# Substitutions in a nanobody against UPF0297 protein SAOUHSC_01721

The target was the bacterial UPF0297 protein SAOUHSC_01721.

Target sequence: MENFDKTMKFDYEELPTQDVRDVLNNVYRTLDERGYNAVNQIVGYLLSGDPAYIPRQNEARNQIRHIDRDVIMEELVSYYLKEQNK

Starting nanobody, numbered sequentially along the chain: EVQLVESGGGVVQPGGSLRLSCAASGFTISDNVMHWYRQAAGIERELIASILTGDDTLYADSVKGRFTISRDNSENTMYLQMNSLRAEDTGLYYCVKESPDDDDDDDNEEDDHWGQGTLVTVSS

A model of the two together, with the target as the first chain:
């Protein structure tokens, strides 16, 4: 059953790969515009779960916090491994 | 009532040092994400340093290695140690309490609490 009722979760769900990539690009750009090391801040967020690593501007914090961190990490690992096997 | 009172600004020569203080009342400084911003004349406010609730510190590249944010929980006070000051560091420095992060309220900077600022002038 494809269940989109958030109050009944659990879940799921898999976001489209493009949505995760768009969010990461927005977060990267937002951090870079503010003069921060974007990779370091994104890794800090992924390891700690603290959204304060990500700036609130450009909806960056709101966008990334609505994707489960394990979904983000899965996309990154999958993308890296896909590139290695091309 | 949340209050933030900055102090420690002044006139200093290039290469010099200053330590800014932010005395907080109405909340516990260690339970909150705290920032230092600065604003030079004619420029938008710049976020330069942050200290998170877990005591991780974040710095803009423009000040990294020269400035150190810290806090003293027994005095409910945040500090910014500024070393190797340059003319471009001149500006009004603000202590800022970030509003609590709450899914219901979608965060924005308008709910943050700001001090009145302390002026730092770097000139010979």
């Amino acid at each position: 059953m494809e269940n989109f009722d958030k109050t009944m979760k659990f879940d799921y769900e898999e976001l489209p790969t493009q949505d995760v990539r768009d969010v990461l690009n927005n977060v990267y750009r937002t951090l870079d515009e503010r003069g921060y090391n974007a990779v370091n801040q994104i890794v800090g967020y992924l390891l700690s779960g603290d959204p304060a690593y990500i700036p609130r501007q450009n909806e960056a914090r709101n966008q990334i916090r609505h994707i489960d961190r394990d979904v983000i990490m899965e996309e990154l690992v999958s993308y890296y491994l896909k590139e290695q096997n091309k | 009532e949340v209050q933030l009172v900055e102090s420690g600004g002044g006139v200093v020569q290039p290469g010099g040092s200053l330590r800014l203080s932010c005395a907080a009342s109405g909340f516990t400084i260690s339970d909150n994400v705290m920032h230092w911003y600065r604003q030079a004349a004619g420029i938008e406010r710049e976020l330069i340093a942050s200290i998170l609730t877990g005591d991780d510190t974040l710095y803009a590249d423009s000040v990294k290695g020269r400035f150190t944010i810290s806090r003293d929980n027994s005095e409910n006070t945040m500090y910014l140690q500024m070393n190797s000051l340059r003319a471009e560091d001149t500006g009004l420095y603000y202590c800022v309490k970030e509003s609590p992060d709450d899914d219901d309220d979608d965060d924005n900077e308008e709910d943050d609490h700001w001090g009145q600022g302390t002026l730092v002038t770097v000139s010979s």

None of these nanobodies was made or assayed; all structures and binding effects are computed predictions.

## Round 1: D56W

For D56W, in CDR2, the model expected binding to fall sharply. In the starting design, binder D56 lay against target Y53 and hydrogen-bonded to it. With tryptophan there, the nanobody could not be placed reliably on the target. A small carboxylate can accept a hydrogen bond from a tyrosine hydroxyl, a role the bulky indole probably could not fill.

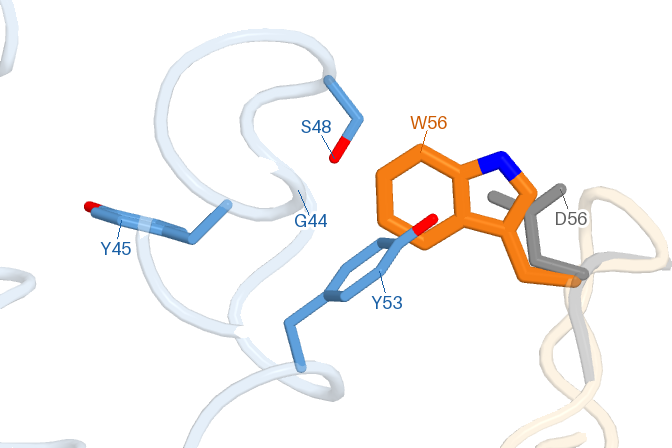
D56W laid onto the earlier pose, with the old side chain in gray, the new one in orange and target G44, Y45, S48 and Y53 in blue. Dashes in these pictures mark polar contacts in a single prediction; a bond that most other predictions lack is treated as absent in the text.

## Round 2: D111N

Versus the parent sequence, D111N in CDR3 was predicted to bind better. Neither aspartate nor asparagine made a lasting contact with the target, so the contacts did not explain the gain. The substitution removed a charge from a very acidic loop and may have acted indirectly. It was carried forward.

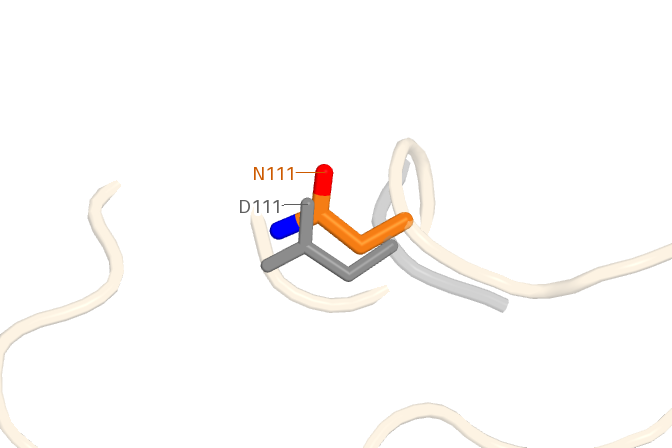
D111N, with no target residue near enough to be drawn.

## Round 3: L52I

In predicted binding, the CDR2 variant L52I was impaired. Binder L52 had rested against target A52 and Y53. Isoleucine kept both and also reached target D50, while neighbouring binder T53 gained a hydrogen bond to that same aspartate. The added contacts did not account for the decline; possibly the β-branched side chain fitted this surface less comfortably. Leucine stayed.

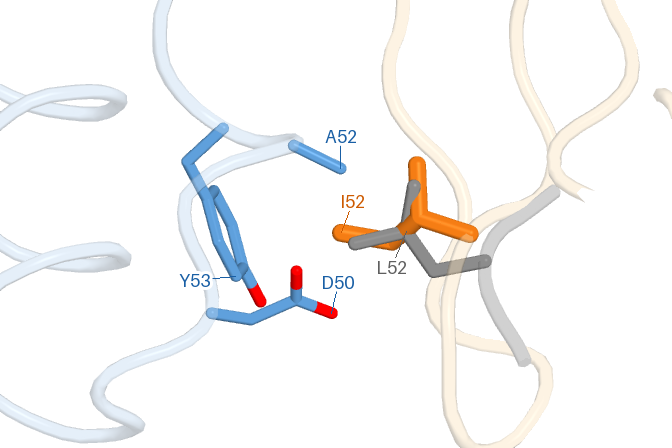
L52I beside target D50, A52 and Y53.

## Round 4: E109D

Judged against the parent sequence, the E109D variant's modelled hold on the target was far looser. Binder E109, in CDR3, had hydrogen-bonded to target Q57, whereas aspartate only grazed target R56. The charge was the same, which suggested that the side chain, one methylene shorter, lacked the necessary reach. Binder L58 gained a contact with target Q41, and binder D101 a salt bridge with target R61, but these did not compensate.

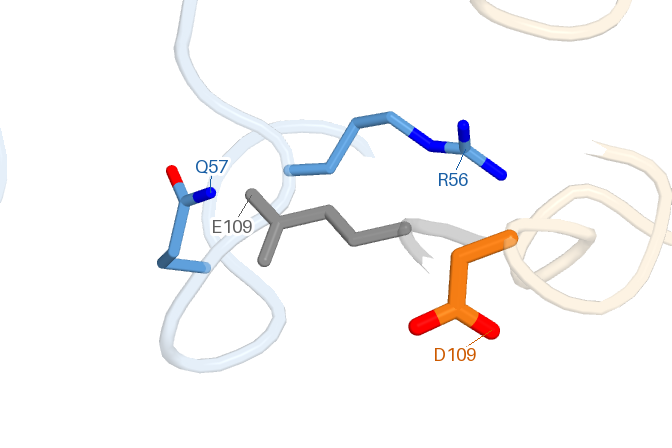
E109D with target R56 and Q57.

## Round 5: L58Y, S99G and E109D

For L58Y in CDR2 with S99G and E109D in CDR3, the model expected a steep drop in binding. In the parent sequence, binder L58 leaned on target Y53, S99 brushed target R56, and E109 hydrogen-bonded to target Q57. The variant gave no dependable complex. E109D had been very costly alone and may have been enough to cause this, so the other two substitutions could not be judged.

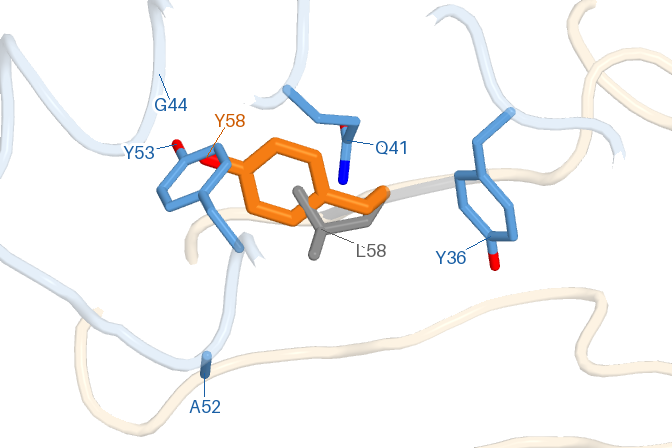
L58Y laid onto the earlier pose, among target Y36, Q41, G44, A52 and Y53.

## Round 6: S99P

Compared with the parent sequence, S99P was computed to bind worse. Serine and proline at this CDR3 position both made only marginal contact with target R56, leaving no evident cause at the interface. Proline restricts the backbone and removes its amide hydrogen, which might have disturbed the adjacent binder E98, a salt-bridge partner of target R56 and R61. The substitution was dropped.

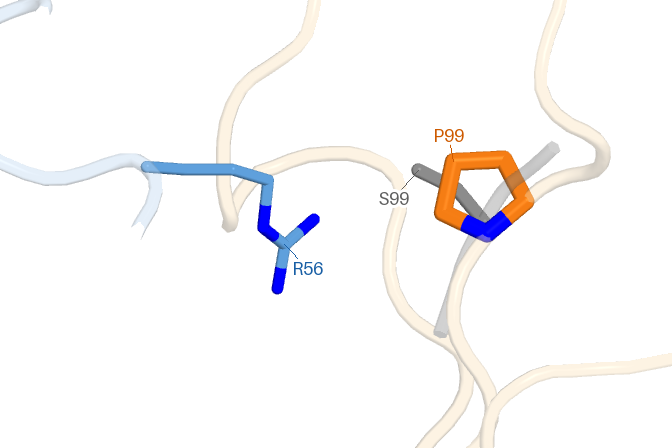
S99P next to target R56.

## Round 7: D55G, D103P and D106S

Binding-wise, the variant combining D55G, D103P and D106S was predicted to be improved. Binder position 55, in CDR2, had no stable target contact before or after. In CDR3, D103P traded a salt bridge with target R65 for a backbone hydrogen bond to target N62. Binder S106 hydrogen-bonded to target E59, where the aspartate had had no regular partner, and binder D107 came to rest against target Q57.

A serine hydroxyl can donate a hydrogen bond to a glutamate that aspartate would repel, and proline may have steadied the loop. No single substitution could be credited, however. All three entered the parent sequence alongside D111N.

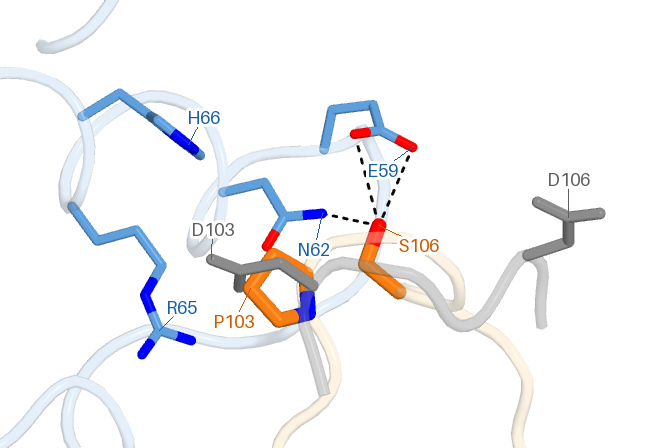
D106S and D103P with target E59, N62, R65 and H66, the old binder laid onto the new pose.

## Round 8: N111D

Set against the parent sequence, the N111D variant's predicted hold was neither noticeably firmer nor looser. Again, neither residue engaged the target. Elsewhere in CDR3, N108 gained a hydrogen bond to target R56, and binder E109 settled against target Q57 as binder D107 left it.

This reversal of round 2 suggested that the benefit of asparagine depended on the surrounding sequence, perhaps mattering less once three other aspartates were gone. N111 was retained.

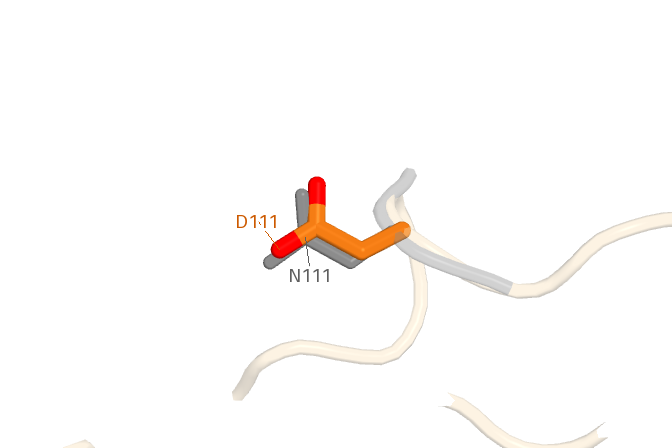
N111D, with no target residue within drawing distance.

## Round 9: L58N, S99Q and D107Q

With L58N, S99Q and D107Q together, binding was expected to fall a long way. Binder L58 had lain against target Y53 and binder D107 against target Q57, while S99 had only skimmed target R56. No trustworthy arrangement emerged for the variant. Exchanging leucine for a polar amide could have weakened the hydrophobic contact between CDR2 and the tyrosine, but that effect was inseparable from the two CDR3 changes.

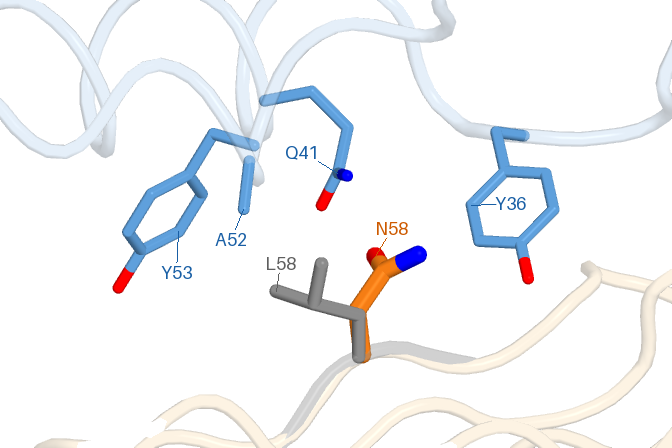
L58N superimposed on the earlier pose, with target Y36, Q41, A52 and Y53.

## Round 10: E109H

Versus the parent sequence, E109H bound far worse in the model. Glutamate's hydrogen bond to target Q57 gave way to a histidine lying against target R56 and hydrogen-bonding to it. In the binder framework, L47 also lost its backbone hydrogen bond to target Y36. Taken with E109D, this suggested that the CDR3 position needed both the length and the charge of glutamate, which was kept.

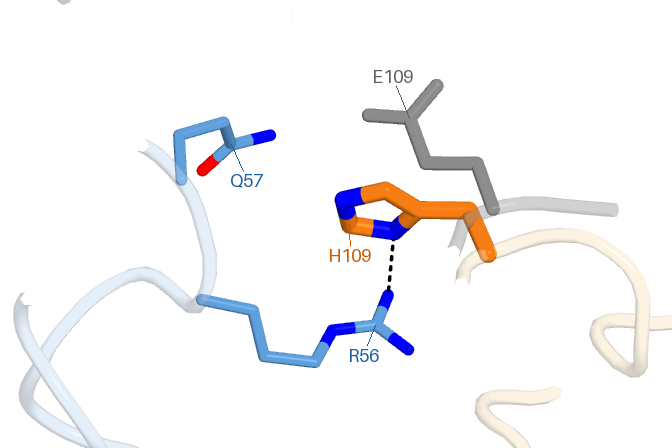
E109H alongside target R56 and Q57.

## Round 11: D56I

In computed binding, the D56I variant was severely impaired. Binder D56 had still been touching and hydrogen-bonding to target Y53, and with isoleucine the model found no convincing way to seat the nanobody. Isoleucine is smaller than the tryptophan of round 1 but also fared badly, pointing to the missing carboxylate as a likely shared cause.

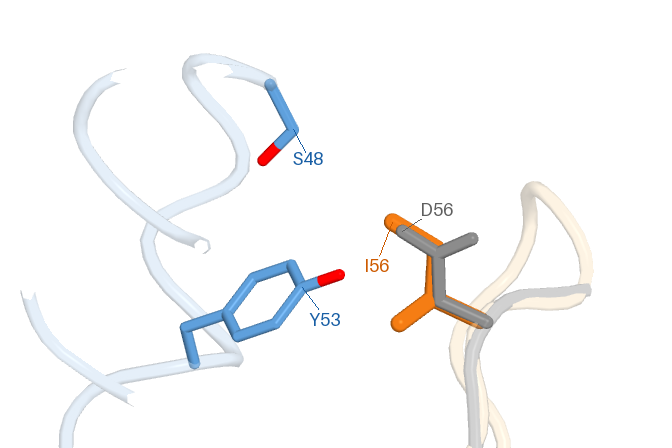
D56I laid onto the earlier pose, near target S48 and Y53.

## Round 12: L52V, D56V and P103T

Judged against the parent sequence, the variant with L52V, D56V and P103T had a much looser predicted hold. Binder L52 had covered target D50, A52 and Y53, binder D56 had bonded to that tyrosine, and P103 had made a backbone hydrogen bond to target N62. The variant's placement was too uncertain to assign contacts. Earlier single substitutions made D56V the leading suspect, although shortening the leucine or freeing the CDR3 backbone could have contributed.

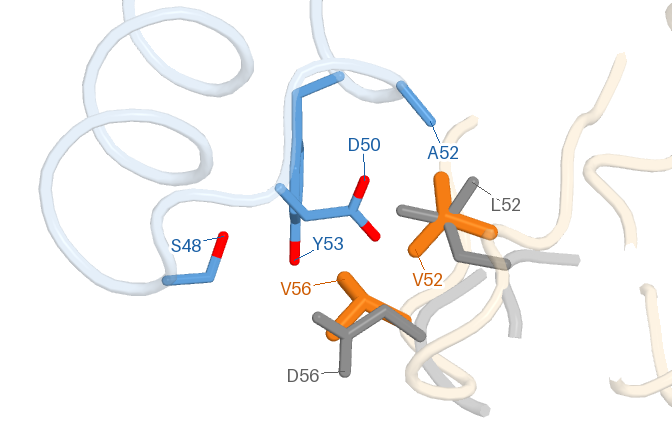
L52V and D56V with target S48, D50, A52 and Y53.

## Round 13: E98W

For E98W, the model expected binding to decline heavily. Binder E98, in CDR3, had lain along target R56 and formed salt bridges with both target R56 and R61. The tryptophan variant had no well-defined binding mode. An indole can stack on arginine, but it apparently could not replace a carboxylate that paired with two positive side chains.

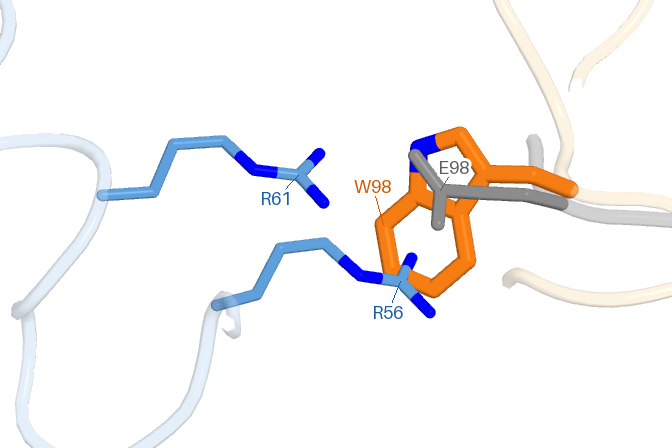
E98W overlaid on the earlier pose, with target R56 and R61.

## Round 14: D112S

Relative to the parent sequence, D112S was predicted to bind far worse. Binder D112, near the end of CDR3, had supplied another salt bridge to target R56, and with neutral serine no reliable complex was obtained. Together with round 13, this implied that the arginine was best met by acids at both binder positions 98 and 112. Removing a charge had been acceptable next door at 111, where the aspartate had no target partner.

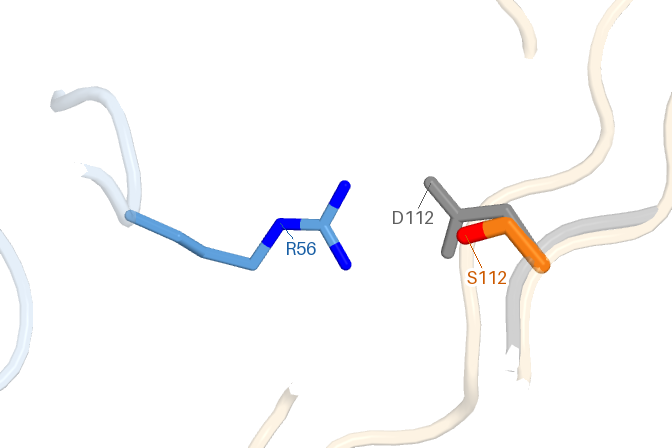
D112S laid onto the earlier pose, beside target R56.

## Round 15: D56T, S106D and N108D

Predicted binding was greatly impaired in the variant carrying D56T, S106D and N108D. Binder D56 had hydrogen-bonded to target Y53 and binder S106 to target E59, while N108 had no persistent contact. The model could not settle on a position for the variant. Losing the CDR2 aspartate, returning an acid to the vicinity of target E59 and adding further charge to CDR3 were all plausible causes that this round could not separate.

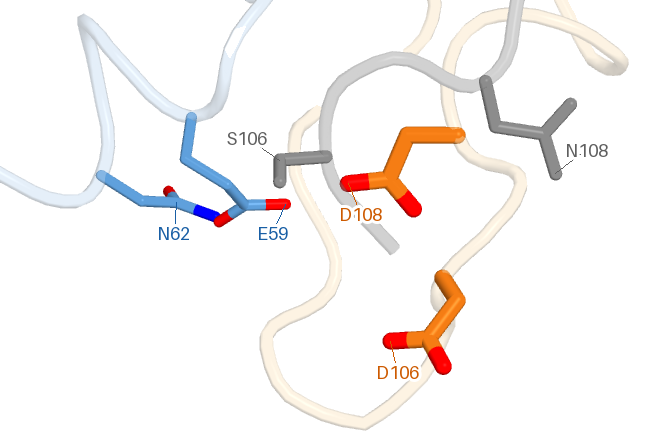
S106D and N108D superimposed on the earlier pose, with target E59 and N62.

## Round 16: S99I

Judged against the parent sequence, the S99I variant's modelled hold on the target was firmer. Isoleucine, like serine, only brushed target R56, and binder D107 lost its contact with target Q57, so the contacts offered no explanation. A β-branched residue may have favored an extended CDR3 backbone beside binder E98 in a way that proline could not. S99I was carried forward.

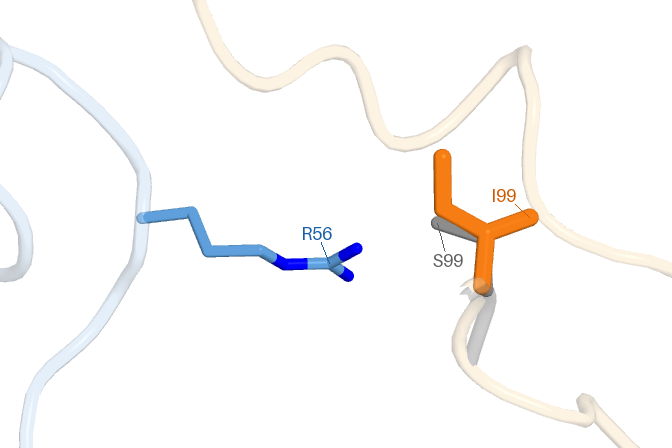
S99I beside target R56.

## The best design

The best design carried D55G, S99I, D103P, D106S and D111N. It was predicted to bind far better than the starting nanobody, and its interface was modelled with confidence.

Final sequence: EVQLVESGGGVVQPGGSLRLSCAASGFTISDNVMHWYRQAAGIERELIASILTGGDTLYADSVKGRFTISRDNSENTMYLQMNSLRAEDTGLYYCVKEIPDDPDDSDNEENDHWGQGTLVTVSS

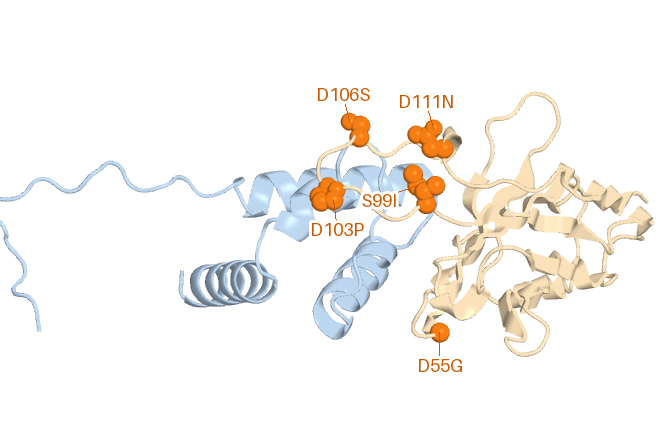
The whole final complex, with the target in pale blue, the binder in pale orange and side chains that differ from the start as orange spheres.

## What the predictions favored against this target

Around target A52 and Y53, the predictions favored aliphatic side chains plus a small hydrogen-bond acceptor. Binder V33, L52 and L58 supplied the packing, with leucine preferred to isoleucine at 52. Binder D56 supplied the hydrogen bond, and every variant lacking it fared far worse. In the framework, binder L47, A60 and D61 met target R34, G35 and Y36 through packing and backbone hydrogen bonds, although these positions, like V33, were never varied.

Opposite the target's arginines, the predictions favored acids in CDR3. In the final model, binder E98 paired with target R56 and R61, binder D112 with target R56, and the unvaried binder D101 with target R61 and R65. Binder position 109 did best as glutamate, which hydrogen-bonded to target Q57 in earlier models and formed a salt bridge with target R34 in the final one.

Elsewhere in the binder, neutral residues could do better: isoleucine at 99 and, as a group, glycine at 55, proline at 103 and a serine at 106 facing target E59. The changes to avoid, by these predictions, were replacing binder D56, removing the acids at 98 or 112, shortening or neutralizing E109, and placing proline at 99.